A minibinder on a PH domain-containing protein, mutation by mutation

The target is a PH domain-containing protein from Phaffomycetaceae, a family of yeasts.

Target sequence: MSEIPSTTPTPPPATETILDNEFSLYTKTLTFNVIGRYDPKIDRLLYHTSHCQMYKFGETQEWEKIDYSGVLAIYSRKQNEDEVDLDDIYDHGIIILNRTSPENFSVGLLSKNQSKNLGISEVKVEYQSEYIMLKNVEGDIFGFWVHEEKDRESVYSLIKAIVNRD

Starting minibinder sequence: NSGRSLWELIWEAAQVEDPAERRRRLQEIFREYGLLDLDDPELEAEIIDHLVGYHFPDYEPPPR

Structure prediction before any mutation:
């Protein structure tokens, strides 16, 4: 019986590695273009993960599953450096590319400094148990259940960095 | 496109039960929008199947 040291990894086959990279590129490209037709101000796709189930905290003070689940993406939005658009204040966005119907879920993000400058409520984000909870500027509270456990911290940390930005 | 987003078109094509017809419709959409246009039809089919699996996985949700 030959013993192969556990510290000598075998590199993956070249063909499999190339194909995985190409799938990743096509997935990113598709996601960016789909978002861009929904929100033409998209600037950069910052993060995406394959499966998120949406919840909303209702007026009955209970969490309710809502009919949005699918790819979660977080992206930046183009800003007009010379003018503030008071009808479109968000510099980032979250979208669920919905698989249960063709209607997507979206929520806008802006920094707390921008909320202060505009005299409006802050976007708030918390991570509790398996849920990322977000309160938008209108006071609606949403829950994001990200299926891939490894992605939950990344999603939370990115949203928190966006909303806490100076 | 004028009354429907790219996602609506993809979503509707993805609902087709026949895999060959689903792939054909997705190919038409991707080519129209300049998203995929390869000279290798087997590779193109593999990429489309991967994208369908990413956005519409054959996955049962966990128990509540």

Nothing here was tested at the bench: the structures, and every effect on binding, are a model's predictions.

Trial 1 took the starting design as the incumbent, the best design so far, and made one mutation, L35->M. L35 sits in the loop after the binder's second helix, where its side chain rested against the target's N33. With M35 the modelled interface deteriorated, so the incumbent stayed. The model could not place M35 with any certainty, so its contacts can't be read. One possible reason is that methionine, being more flexible than leucine, settles less readily into one position.

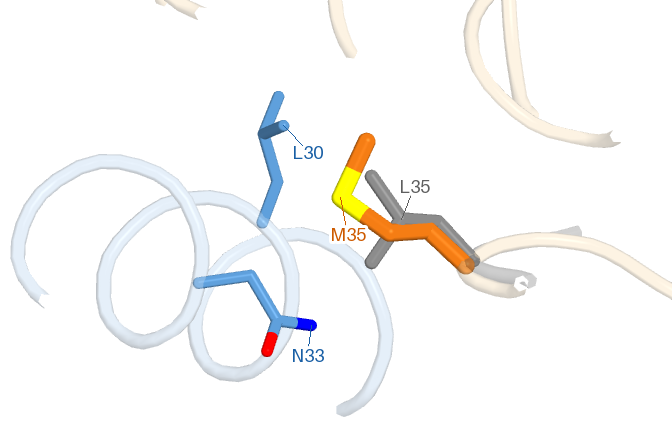
L35->M beside the target's L30 and N33, with the old side chain in gray, the new one in orange and the target's residues in blue. In every panel, a dashed line is a polar contact in that particular model; the discussion ignores those that don't recur across predictions.

Trial 2 made F56->Y, again on the starting design. F56 lies in the loop just past the binder's third helix, and its ring lay against the target's R99. The modelled interface deteriorated sharply, and the mutation was dropped. Tyrosine differs from phenylalanine only by a hydroxyl group, yet the position of Y56 was uncertain in the model. The added polar group may be unwelcome here, though no contact shows why.

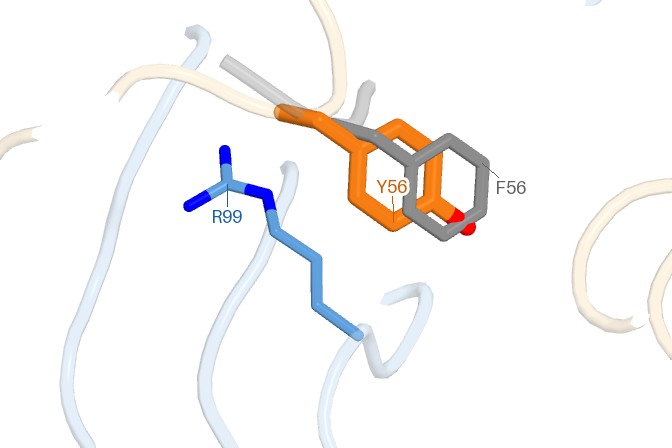
F56->Y beside the target's R99.

Trial 3 moved to the third helix with E46->F. E46 had only marginal contact with the target's L19 and F23. The modelled interface deteriorated, and the starting design remained the incumbent. This happened even though F46 now lay against L19, and the binder's L38 picked up contact with the target's Y26. More contact did not mean a better prediction. A likely cost is that a large greasy ring was left partly exposed to water.

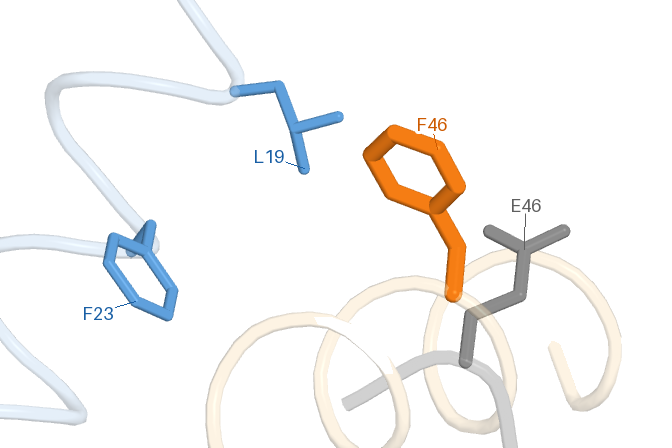
E46->F beside the target's L19 and F23.

Trial 4 returned to E46 and paired two neighboring mutations, E46->R/I47->V. E46 was the marginal contact just described, while I47 sat against the target's F23 and Y26. The modelled interface improved, and both mutations were carried forward. R46 now lay against F23, and V47 kept the contacts of I47. Elsewhere, the binder's L38 touched Y26, and its R64 formed a salt bridge with the target's E130. Arginine is long enough to cover part of F23 while staying polar, which may suit this edge better than phenylalanine did. The two mutations were not tested apart, so neither can claim the gain.

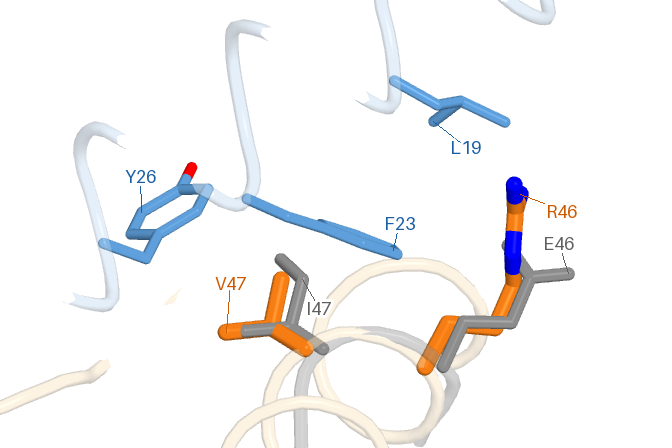
E46->R/I47->V beside the target's L19, F23 and Y26.

Trial 5 made L51->V on the new incumbent. L51 is on the third helix, facing the target's T27 and L30. The modelled interface improved again, and V51 joined the incumbent. V51 kept both neighbors and added Y26. Nearby, the binder's H55 gained a hydrogen bond to the target's T31, and the backbone of Y54 gained one to R99. In exchange, the hydrogen bond from H50 to T27 and the salt bridge from R64 to E130 were lost. Valine is smaller but still nonpolar, so the helix may have fitted more closely here.

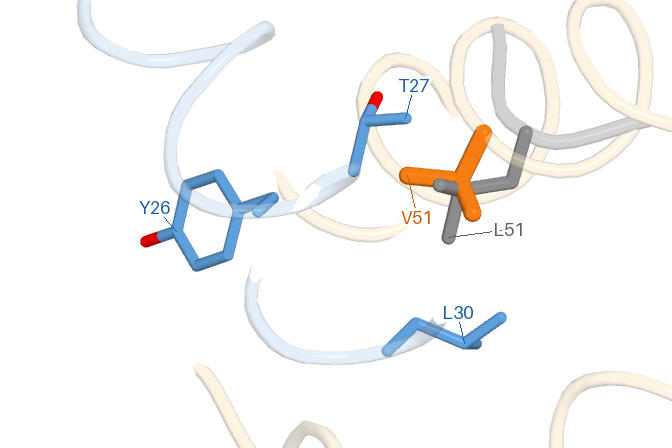
L51->V beside the target's Y26, T27 and L30.

Trial 6 combined W11->F/L38->E. W11, on the first helix, lay across the target's R99, T100, S101 and P102, and its side chain made a hydrogen bond to the backbone of R99. L38, in the loop before the third helix, rested on Y26. The modelled interface deteriorated sharply, and the incumbent stood. F11 still covered the same target residues but could not make the hydrogen bond, since phenylalanine has no polar group. E38 barely reached Y26, and a charge is a poor substitute for leucine against an aromatic ring. Either change could have contributed, and the trial does not separate them.

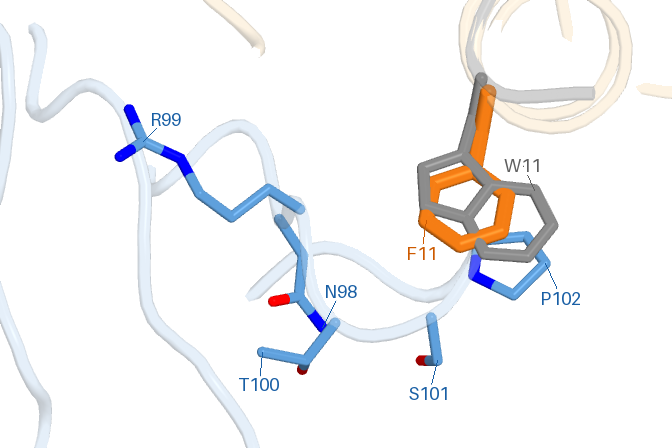
W11->F beside the target's N98, R99, T100, S101 and P102.

Trial 7 tried another pair, W11->E/H50->M. W11 had the role described above, and H50, on the third helix, lay against the target's F23. Again the modelled interface deteriorated sharply, and neither mutation was kept. The model placed neither new side chain with confidence. Glutamate has no aromatic surface to replace tryptophan's, which probably hurt, but the part played by M50 is unknown.

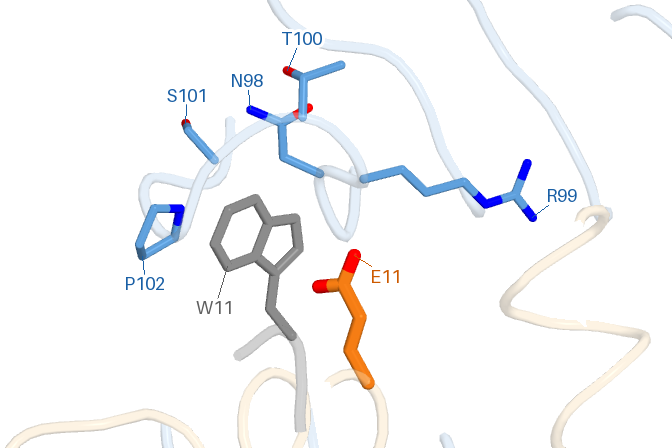
W11->E beside the target's N98, R99, T100, S101 and P102.

Trial 8 made the single mutation Y54->E. Y54, near the end of the third helix, lay among the target's T27, H48, S50 and V71. Its side chain made hydrogen bonds to H48 and to the backbone of S50, while its own backbone bonded to R99. The modelled interface deteriorated sharply, so Y54 was retained. E54 made a hydrogen bond to S50 and touched V71, but lost T27, H48 and the backbone bond to R99. Glutamate is smaller and charged, so it could not fill the space of an aromatic ring. Contacts also shifted elsewhere: the binder's L6 lost the target's V34, for example, while I10 gained it.

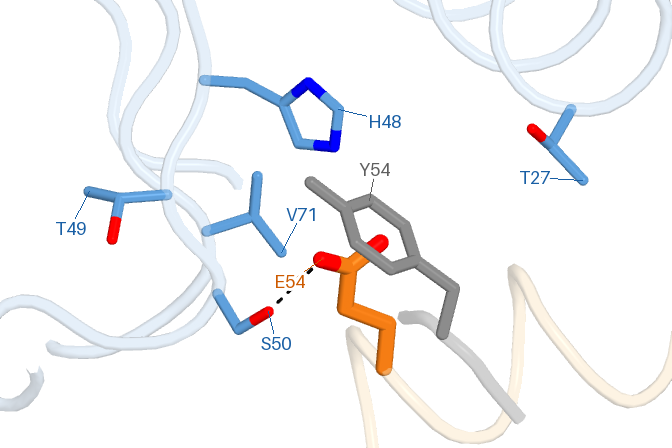
Y54->E beside the target's T27, H48, T49, S50 and V71.

Trial 9 made E8->D/L38->Y/P57->S. On the first helix, E8 lay against the target's P102. L38 touched Y26, and P57, in the loop after the third helix, sat on R99. The modelled interface deteriorated sharply, and all three mutations were discarded. Y38 kept Y26 and added a hydrogen bond to E22, while the backbone of S57 bonded to R99. D8, one carbon shorter than glutamate, hardly reached P102. The binder's W7 also lost N104, V51 lost T27 and H55 lost T31. Those losses may have outweighed the new bonds, but the trial cannot say which mutation caused them.

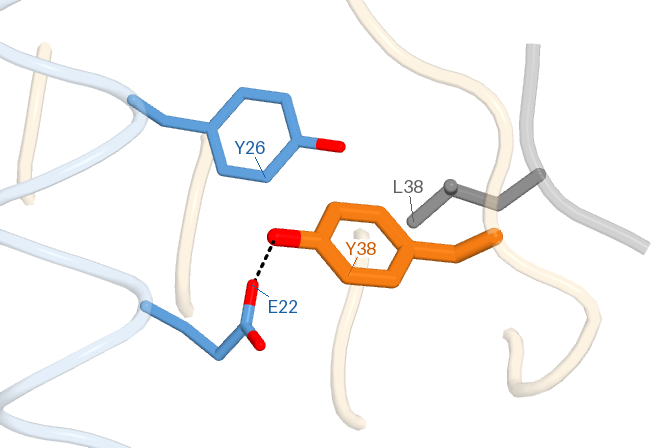
L38->Y beside the target's E22 and Y26.

Trial 10 combined E8->D/L36->M/H50->Y. In the incumbent, E8 touched the target's P102, L36 (in the loop after the second helix) touched Y26, and H50 touched F23. The modelled interface deteriorated sharply, and the incumbent was unchanged. D8 and Y50 kept their contacts this time, but M36 had little hold on Y26, and the binder's W7 lost N98 and N104. The weakened grip of W7 is a plausible part of the loss, though its cause is not clear.

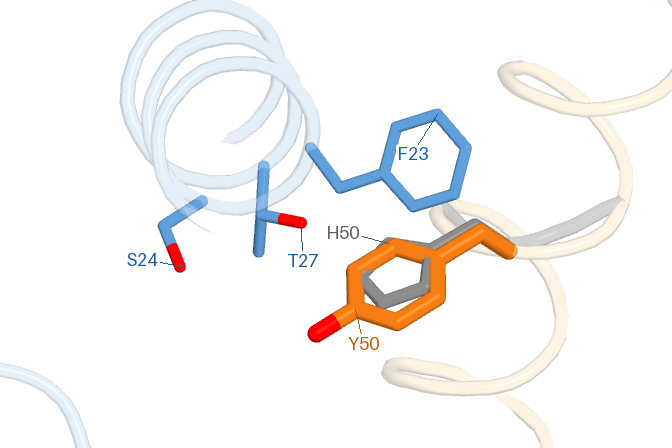
H50->Y beside the target's F23, S24 and T27.

Trial 11 enlarged two side chains with L6->F/Y33->W. L6, on the first helix, lay against the target's V34 and R37, and Y33, on the second, also lay against R37. The modelled interface deteriorated sharply, so both originals stayed. On paper little was lost: F6 kept V34 and R37, and W33 kept R37 and added a hydrogen bond from its backbone. The contacts do not explain the result. Extra bulk on two neighboring helices may have strained the fit.

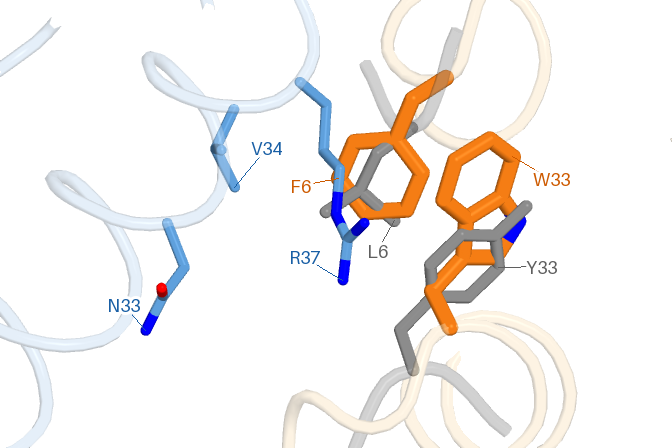
L6->F/Y33->W beside the target's N33, V34 and R37.

Trial 12 went back to position 46 with R46->Q. R46 lay against the target's F23. The modelled interface held level, neither improving nor deteriorating by a meaningful amount, and the incumbent kept R46. Q46 made only slight contact with F23. Since glutamine is polar but uncharged, the positive charge of R46 is probably not essential here.

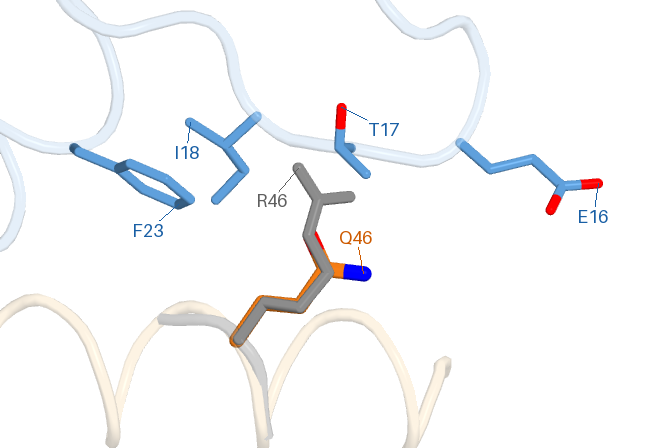
R46->Q beside the target's E16, T17, I18 and F23.

Trial 13 made W7->Y/Y54->Q. W7, on the first helix, was surrounded by the target's V34, L97, N98, P102 and N104, with side-chain hydrogen bonds to N104 and to the backbone of N98. Y54 had the contacts and hydrogen bonds described in trial 8. The modelled interface deteriorated sharply, and neither mutation was adopted. The whole binder settled differently on the target. Y7 bonded to the backbone of V34 and touched Y38, but lost L97 and N98, while Q54 was left with faint contact with R99. W11 also lost R99. Two large aromatic contacts had been altered at once, so the blame cannot be divided.

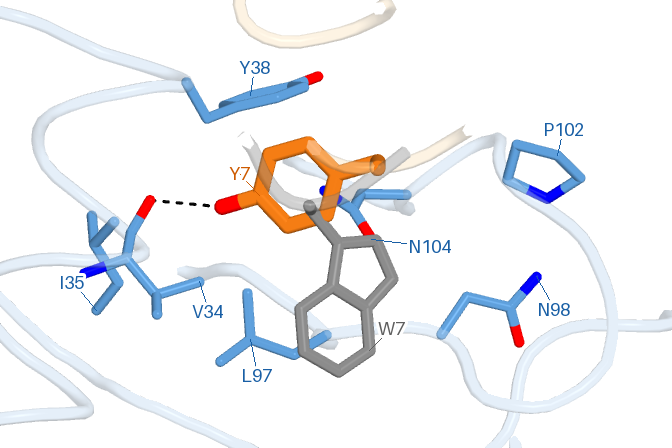
W7->Y beside the target's V34, I35, Y38, L97, N98, P102 and N104.

Trial 14 tested V51->N. V51 lay against the target's Y26, T27 and L30. The modelled interface deteriorated sharply, and V51 stayed. N51 made hydrogen bonds to T27, both to its side chain and to its backbone, but lost Y26, and H55 lost its hold on T31. Asparagine is polar, and placing it against nonpolar L30 probably cost more than the new bonds returned.

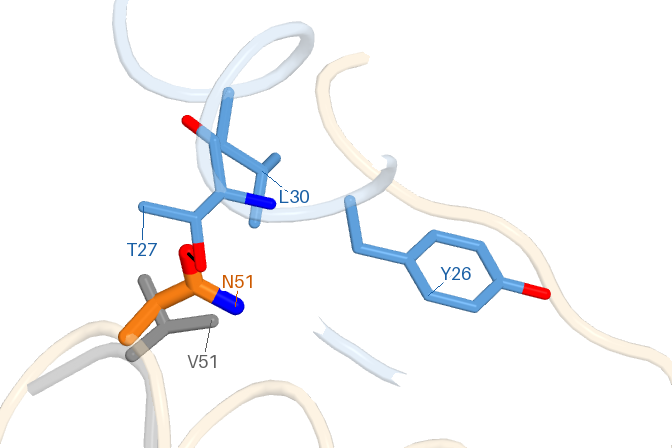
V51->N beside the target's Y26, T27 and L30.

Trial 15 made L6->N/L43->E/R46->Y. L6 lay against the target's V34 and R37, L43 (early in the third helix) just brushed F23, and R46 lay against F23. The modelled interface deteriorated sharply, and the incumbent survived. N6 bonded to N33 but lost R37, E43 had no lasting contact with the target, and Y46 kept F23. The binder's W7 also lost N98, P102 and N104. Swapping leucines for polar or charged side chains probably weakened the nonpolar contact, but the trial does not rank the three mutations.

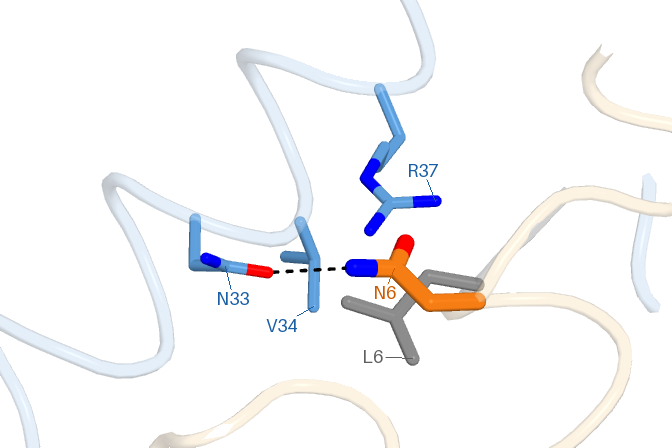
L6->N beside the target's N33, V34 and R37.

Trial 16 made L26->F/Y54->E/H55->F. L26, on the second helix, had no lasting contact with the target. Y54 had the role described in trial 8, and H55, next to it on the third helix, touched the target's T31 and V71, with hydrogen bonds from its side chain to T31 and from its backbone to R99. The modelled interface improved, and all three mutations entered the incumbent. E54 now bonded to H48 and kept its backbone bond to R99, both of which were missing when Y54->E was made alone. F55 lay against V34 and L97 and also kept its backbone bond to R99. F26 still did not touch the target. Because Y54->E alone had been sharply worse on the same incumbent, its companions must have changed its effect. F55 is a reasonable candidate, since its nonpolar ring suits V34 and L97, but neither companion was tested alone.

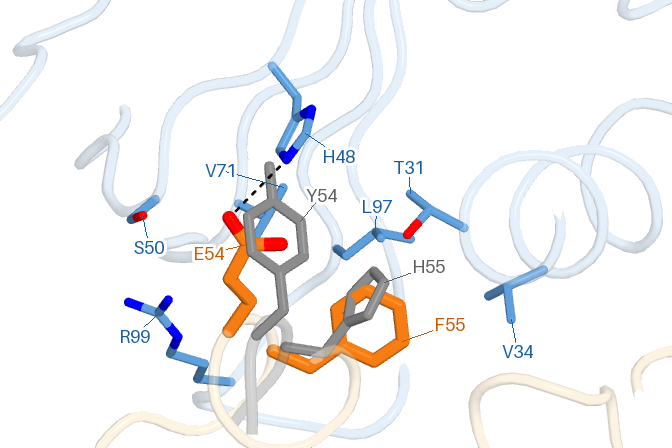
Y54->E/H55->F beside the target's T31, V34, H48, S50, V71, L97 and R99.

That made the design from trial 16 the best overall, with a modelled interface far better than that of the starting design. It carries L26->F, E46->R, I47->V, L51->V, Y54->E and H55->F.

Final minibinder sequence: NSGRSLWELIWEAAQVEDPAERRRRFQEIFREYGLLDLDDPELEARVIDHVVGEFFPDYEPPPR

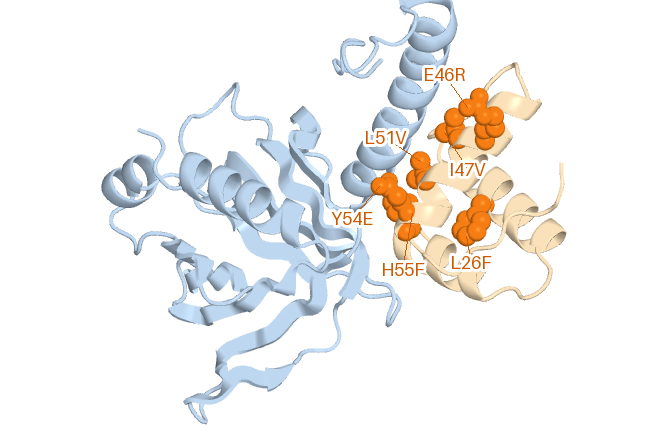
The whole final complex, with the target in pale blue, the binder in pale orange and the side chains that differ from the start as orange spheres.

What does this target want from a binder? The predictions favor a nonpolar face on the binder's third helix, set against the target's F23, Y26, T27 and L30. Position 51 is the clearest case: valine did better than leucine, and asparagine did far worse despite its new hydrogen bonds. Valine also serves at position 47, though it was tested only alongside E46->R. At position 46, on the edge of this patch, arginine and glutamine were about equal and phenylalanine was a poor choice, so a polar side chain is favored and a positive charge seems optional.

On the first helix, the predictions favor keeping W7 and W11, which cover the target's V34 and the stretch from L97 to N104. Every replacement tried there came with a sharp loss, but always beside another mutation, so the case is strong rather than proven. The same caution applies to leucine at positions 6 and 38, where each substitute also came in a losing combination. In the loops, L35 and F56 are better supported, because L35->M and F56->Y each did harm alone.

Positions 54 and 55 are best designed together. Glutamate at 54 was harmful beside H55 but acceptable in the set that brought in F55 and F26. An aromatic, nonpolar side chain at 55 looks promising against V34 and L97, with its separate contribution still unknown.

The predictions advise against putting polar or charged groups into the nonpolar patch, and against trusting a new hydrogen bond or a larger side chain to pay for a contact that already fits.